The starting design is a 126-residue nanobody directed at a type III restriction-modification system methyltransferase from Pseudomonadota.

Target sequence: MNTDFDPQIDFLPKIDLNNEQLHQLLTTWRVFDGCRLTEKVETFDLAGYTAYCCRQHLYLLASGFTSESVKALIERLDHDKDFVPERIVLFGENIDSAMQKELAQAVKTYANKKGLNNLSVLARY

Starting sequence: QVQLQESGGGLVQAGGSLRLSCAASGSIFILFPMGWYRQAPGKEREFVAGILRSGRTDYADSVKGRFTISRDNAKNTVYLQMNSLKPEDTAVYYCAVLLGFSGGGRINFGPDVLYWGQGTQVTVSS

Predicted starting complex, target first:
């Protein structure tokens, strides 16, 4: 049994966040991470998946994050010099462990290729 | 604005049982993990049990098999069933709303507490 796999976590039901719940989750996480309520939260489209960014934290909250989303994220990092997240924070109840691993590996590979020392991925539950 | 109200503490003899309840206000309950912590006199506050929004749980080693955390999302309430109580379980017990936590593939109910309850005293006599 691989220590990176937890069957109970990997098969938890995903949730559809309504707009109020998404706003509450995003607000709580970004304020904890140092984003002021008066600061603009930018949105980014990742092949049809909406991500949110404030204070160099990129938030992945909704279900529907796929391998196409990973590819779009890496391409955006590479091509948009104004897109400079340092931490990618995902909602672990909506993004399963297999997709979390795929994202983390892709980000690590990209960061190593580009010599980036401060780009990381973490899950919050 | 979040309010947490614990209840169910008290005095109990060793080997006995207590059930703590924590009622949470607002929609925050459904979105976040909840947990129980405890603080004995002269000691640091320590994690006891945690439960994800989805119902997945974890426990401190010292209480595994004796304590059970559960949640009722319809009532915005989290419970801690404490069985086989020992004098070492004597402490003020705090309900908490957790930010969540990060980890390398496993859930870890870490130190990132968003809100604390007021606490309820549990005293286990020998």
């Amino acid at each position: 049994m691989n220590t990176d796999f937890d069957p109970q976590i990997d098969f938890l039901p995903k949730i559809d966040l309504n707009n109020e719940q998404l706003h509450q989750l995003l607000t709580t996480w970004r304020v904890f991470d140092g984003c002021r309520l008066t600061e603009k939260v930018e949105t980014f489209d990742l092949a049809g998946y909406t991500a949110y960014c404030c204070r160099q934290h990129l938030y992945l909250l909704a279900s529907g994050f796929t391998s196409e989303s990973v590819k779009a994220l890496i391409e955006r990092l590479d091509h948009d010099k104004d897109f400079v997240p340092e931490r990618i924070v995902l909602f672990g109840e909506n993004i399963d462990s297999a997709m979390q691993k795929e994202l983390a590996q892709a980000v690590k590979t990209y960061a190593n290729k580009k010599g980036l020392n401060n780009l990381s991925v973490l899950a919050r539950y | 604005q979040v309010q947490l109200q614990e209840s169910g503490g008290g005095l109990v003899q060793a080997g006995g049982s207590l059930r703590l309840s924590c009622a949470a206000s607002g929609s925050i309950f459904i979105l976040f993990p909840m947990g129980w912590y405890r603080q004995a006199p002269g000691k640091e506050r320590e994690f006891v049990a945690g439960i994800l929004r989805s119902g997945r749980t974890d426990y401190a080693d010292s209480v595994k098999g004796r304590f059970t955390i559960s949640r009722d999302n319809a009532k915005n309430t989290v419970y801690l069933q404490m069985n086989s109580l020992k004098p070492e379980d004597t402490a003020v017990y705090y309900c908490a709303v957790l930010l969540g936590f990060s980890g390398g593939g496993r859930i870890n109910f870490g130190p990132d507490v968003l809100y604390w309850g007021q606490g309820t005293q549990v005293t286990v006599s020998s």

All structures and binding effects are computed rather than measured. Numbering is sequential along each chain. The binder's CDR1 lies against target helix residues Q21, Q24, L25 and T28, and CDR2 meets target L12, I15 and E93. CDR3 covers target W29 and F32 and the strand from L122 to R124. All three loops touch target Y125.

## Design 1: S54Q

Binder S54, in CDR2, hydrogen-bonds to target E93. With S54Q, predicted affinity holds steady, and the starting design remains the incumbent. Glutamine rests against target L12 and E93, but the pose shifts and binder S102 loses its backbone bond to target A123, so gains and losses may cancel.

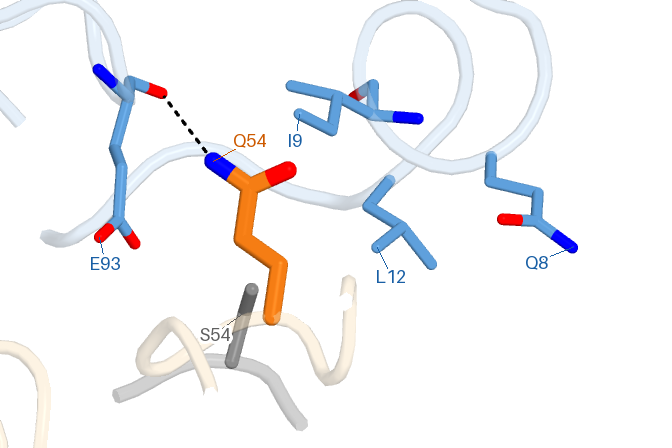
S54Q beside target Q8, I9, L12 and E93, with the old side chain gray, the new one orange and target residues blue. These views use one predicted model apiece and draw its polar contacts as dashes; some don't hold up in repeat predictions, and the text doesn't count them.

## Design 2: L99D

Binder L99, in CDR3, sits against target W29, F32 and R124. For the L99D variant, predicted affinity declines sharply. No reliable pose emerges, probably because this largely aromatic patch cannot accommodate a buried charge.

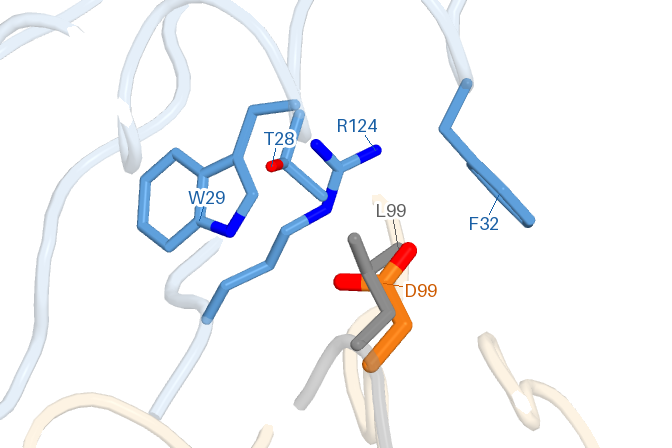
L99D laid onto the earlier pose, with target T28, W29, F32 and R124.

## Design 3: D112S

Binder D112, in CDR3, contacts target F32. D112S is evaluated for its effect on binding, and the prediction is favorable, making this the incumbent. Serine keeps the contact, while a shifted pose adds backbone hydrogen bonds from binder R53 to target E93 and binder G100 to target Y125. Removing a charge beside an aromatic ring plausibly lowers the cost of shedding water.

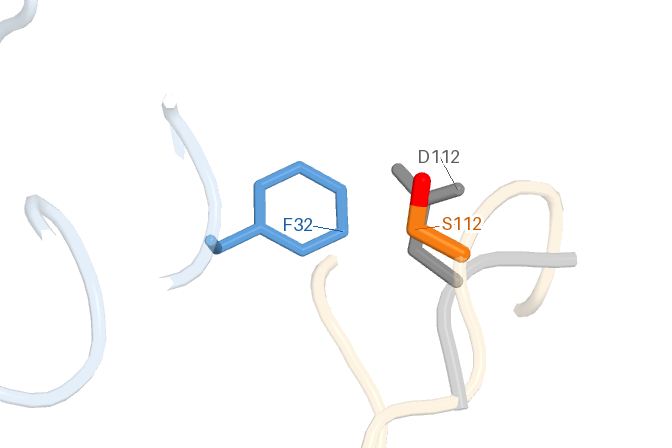
D112S beside target F32.

## Design 4: T57F+G100D

Binder T57, in CDR2, has no steady target contact, while G100, in CDR3, pairs its backbone with that of target Y125. With T57F+G100D, modelled affinity is about unchanged, and neither edit is kept. F57 finds no lasting partner. D100 touches target R124 and bonds to the Y125 backbone, but binder R53 and S54 lose backbone bonds to target E93 as the pose shifts, perhaps offsetting any gain.

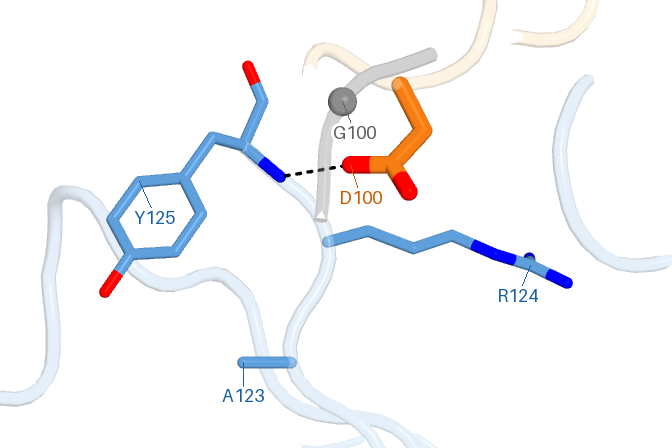
G100D beside target A123, R124 and Y125.

## Design 5: L99D

In the incumbent carrying D112S, binder L99 touches target F32 and R124. For L99D on this background, computed affinity drops steeply. The binder again cannot be placed with confidence, consistent with the loss of a hydrophobic anchor.

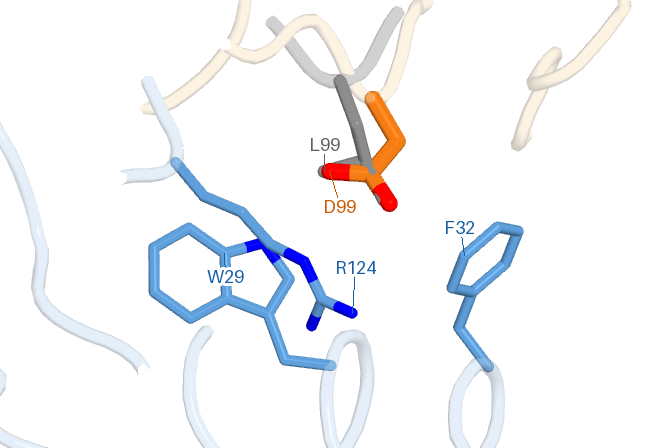
L99D with target W29, F32 and R124.

## Design 6: S54F

Binder S54 now touches target L12 and hydrogen-bonds to E93 through both backbone and side chain. The predicted effect of S54F on binding is strongly unfavorable. No dependable pose results. Since glutamine is tolerated, the likely difficulty is a rigid ring that offers E93 no hydrogen bond.

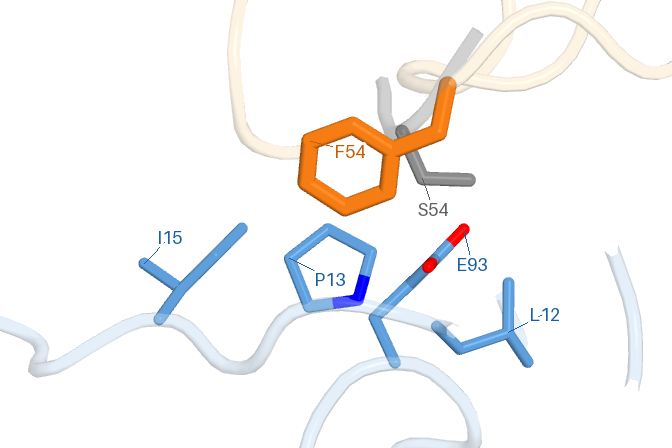
S54F with target L12, P13, I15 and E93.

## Design 7: L31N+G55S

Binder L31, in CDR1, leans on target Q21, while G55, in CDR2, makes no steady contact. When the binder is modified through L31N+G55S, its predicted affinity falls sharply. The pose is uncertain. Losing leucine's nonpolar surface or glycine's flexibility could be responsible, and the two cannot be separated.

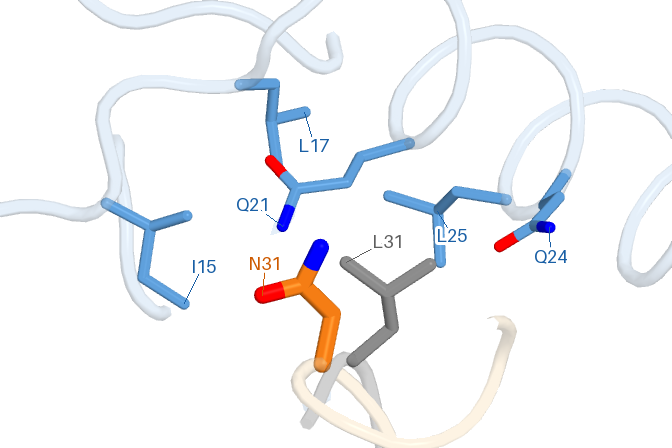
L31N with target I15, L17, Q21, Q24 and L25.

## Design 8: P33F

Binder P33, in CDR1, rests against target Y125. For the P33F variant, expected affinity declines greatly. No convincing pose is found. Phenylalanine may crowd the tyrosine or loosen a loop shape that proline maintains.

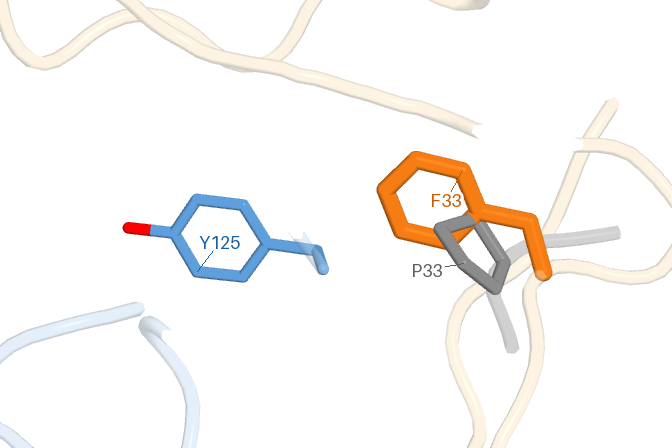
P33F beside target Y125.

## Design 9: L99R+F101M

In CDR3, binder L99 contacts target F32 and R124, while binder F101 only grazes target A123 and Y125. L99R+F101M is evaluated, and the computed call is strongly unfavorable. The binder has no reliable placement. Arginine would put a charge on the aromatic patch near target R124, a plausible cause, although F101M may contribute.

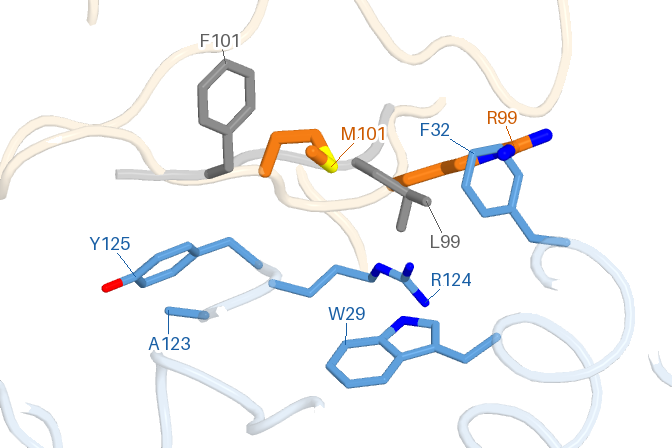
L99R+F101M laid onto the earlier pose, with target W29, F32, A123, R124 and Y125.

## Design 10: I107T

Binder I107, in CDR3, lies against target Y125. With I107T, predicted affinity falls. Threonine makes no steady contact, and the pose shifts. Target Y125 loses binder P33 and trades its backbone bond with G100 for one with F101, while binder R53 loses its backbone bond to target E93. The smaller, polar side chain probably cannot sustain the packing.

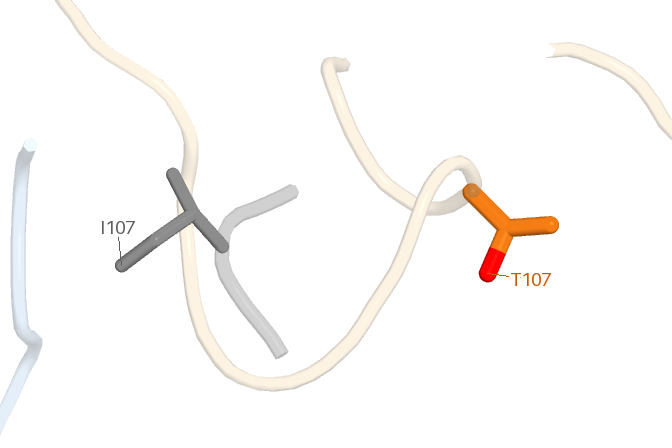
I107T with the old binder laid onto the new pose and no target residue close enough to draw.

## Design 11: S54R+G100P

Binder S54 engages target L12 and E93, and binder G100 bonds to the target Y125 backbone. For S54R+G100P, predicted affinity improves, and both edits enter the incumbent. In a shifted pose, R54 forms a salt bridge with target E93, bonds to the P13 backbone and touches L12 and I15. Binder R53 also gains a salt bridge to E93. P100 keeps the backbone bond and adds packing against target Y125. Charge pairing and a stiffer loop may both help, but this design isolates neither.

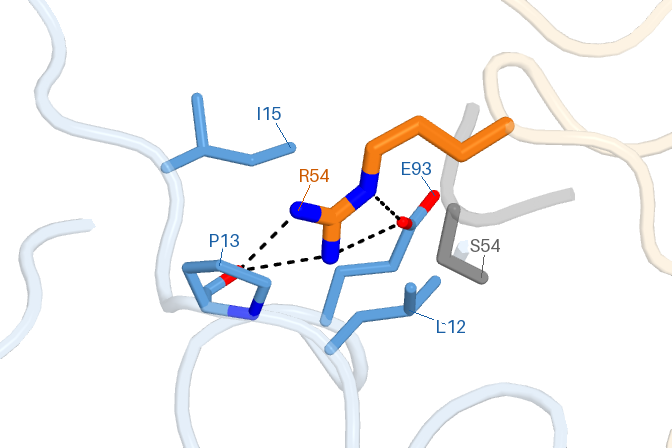
S54R with target L12, P13, I15 and E93.

## Design 12: L99D

In the new incumbent, binder L99 contacts target W29, F32 and R124. The predicted effect of L99D on binding is strongly unfavorable. Again no trustworthy pose appears, suggesting that the added CDR2 contacts cannot make up for this leucine.

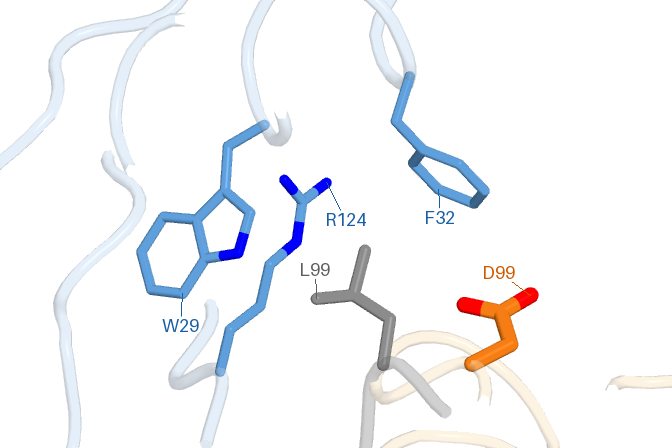
L99D beside target W29, F32 and R124.

## Design 13: F32Y+L52R

Binder F32, in CDR1, touches target L25 and T28, and binder L52, in CDR2, touches target I9 and Y125. With F32Y+L52R, modelled affinity falls steeply. Y32 hydrogen-bonds to target T28 but leaves L25. R52 leaves target I9 and forms a salt bridge with E93, while binder R53 loses its own. The new polar contacts seem poor compensation for lost nonpolar packing, though neither edit can be singled out.

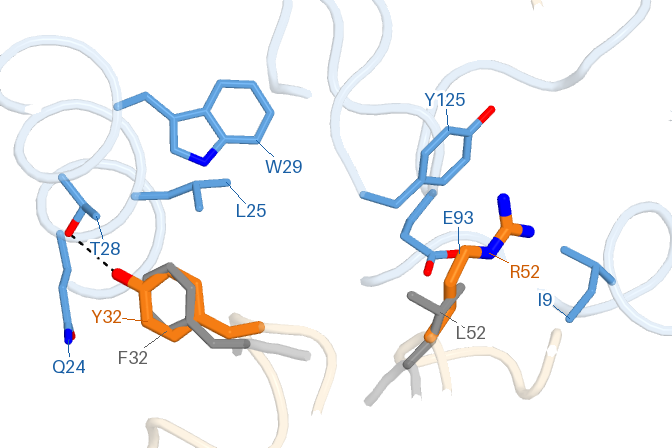
F32Y+L52R with target I9, Q24, L25, T28, W29, E93 and Y125.

## Design 14: R53M+F101V

Binder R53 touches target I15 and F91, pairs with E93 and bonds to the Y125 backbone. Binder F101 touches target L122. For R53M+F101V, computed affinity declines. V101 retains its contact, whereas M53 keeps only target I15. The lost arginine interactions are the likelier cause, although the edits are not tested apart.

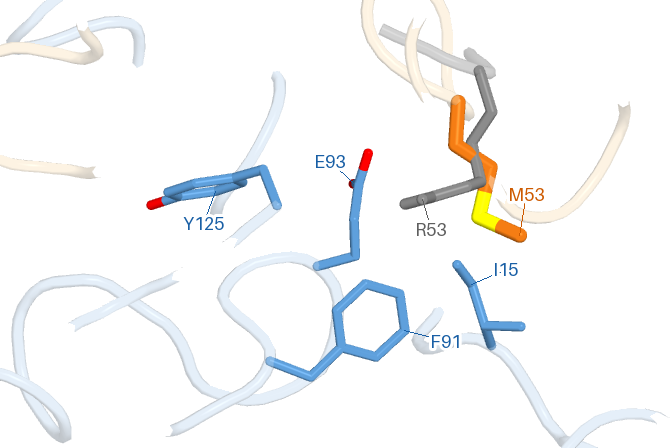
R53M with target I15, F91, E93 and Y125.

## Design 15: I28L

Binder I28, in CDR1, contacts target Q24. I28L is evaluated for its effect on binding, and the prediction is favorable, so it joins the incumbent. L28 itself has no steady contact. Binder R53 exchanges target F91 and Y125 for L17 and the I15 backbone, and binder R54 gains a bond to the target L12 backbone. The local contacts do not explain the improvement.

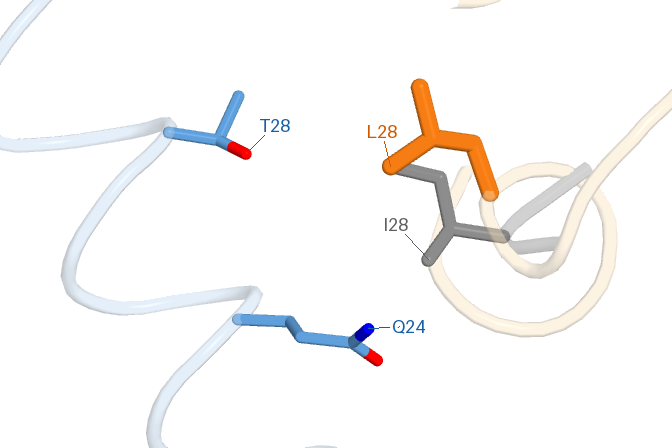
I28L beside target Q24 and T28.

## Design 16: R54S+I107V

Binder R54 bonds to the backbones of target I9, L12, P13 and E93 and also touches K14 and I15. Binder I107 contacts target D6, I9 and Y125. With R54S+I107V, predicted affinity falls sharply. S54 retains only target L12 and E93, and V107 only Y125. Binder L31 and R53 lose target L17, and R53 loses its bond to I15. Both shorter side chains appear to thin the interface.

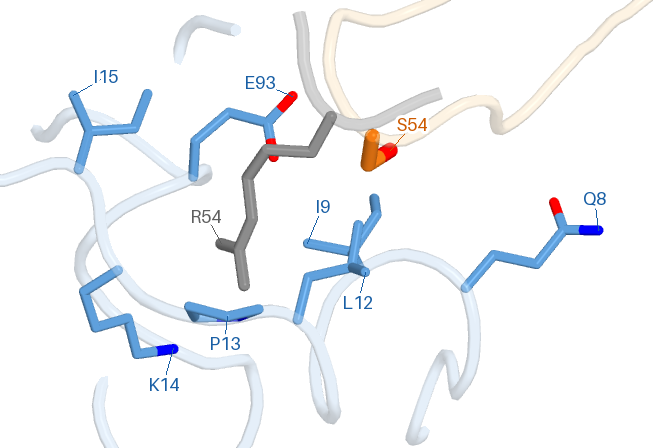
R54S with target Q8, I9, L12, P13, K14, I15 and E93.

## Design 17: R54S

Binder R54, which spans target I9 to I15 and reaches E93, is now edited alone. For R54S, predicted affinity declines. Serine bonds only to target E93, and binder L31 and R53 lose the same contacts as in the preceding design. This supports a contribution from arginine itself, and the milder decline suggests that I107V carries an additional cost.

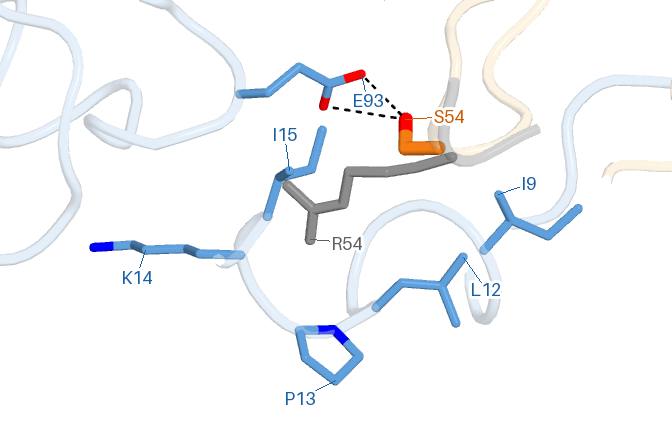
R54S with target I9, L12, P13, K14, I15 and E93.

## The final design and the target's preferences

The best design overall is design 15, carrying I28L+S54R+G100P+D112S. It has a confidently modelled interface and is predicted to bind far better than the start.

Final sequence: QVQLQESGGGLVQAGGSLRLSCAASGSLFILFPMGWYRQAPGKEREFVAGILRRGRTDYADSVKGRFTISRDNAKNTVYLQMNSLKPEDTAVYYCAVLLPFSGGGRINFGPSVLYWGQGTQVTVSS

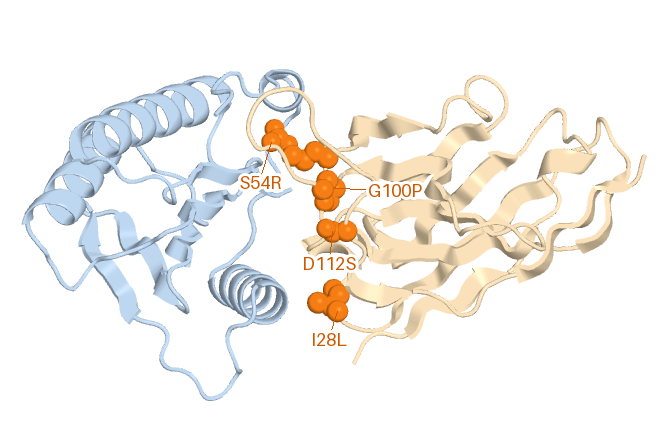
The final complex, with the target pale blue, the binder pale orange and side chains that differ from the start as orange spheres.

The predictions favor nonpolar packing on the target's aromatic residues: binder L99 against target W29 and F32, and binder P33 and I107 against target Y125. Binder P100 also fits against Y125, although its own benefit is not isolated. Beside target F32, binder position 112 does better with neutral serine than with aspartate.

Around target E93 and the nearby exposed backbone, the predictions favor long, positively charged hydrogen-bond donors, namely arginine at binder position 54 and probably 53. Leucine is preferred at binder position 28 for unclear reasons, and paired edits tentatively support keeping binder L31, F32 and L52. The binder edits predicted to be worth avoiding are a charge at 99, phenylalanine at 33 or 54, and a smaller side chain at 107.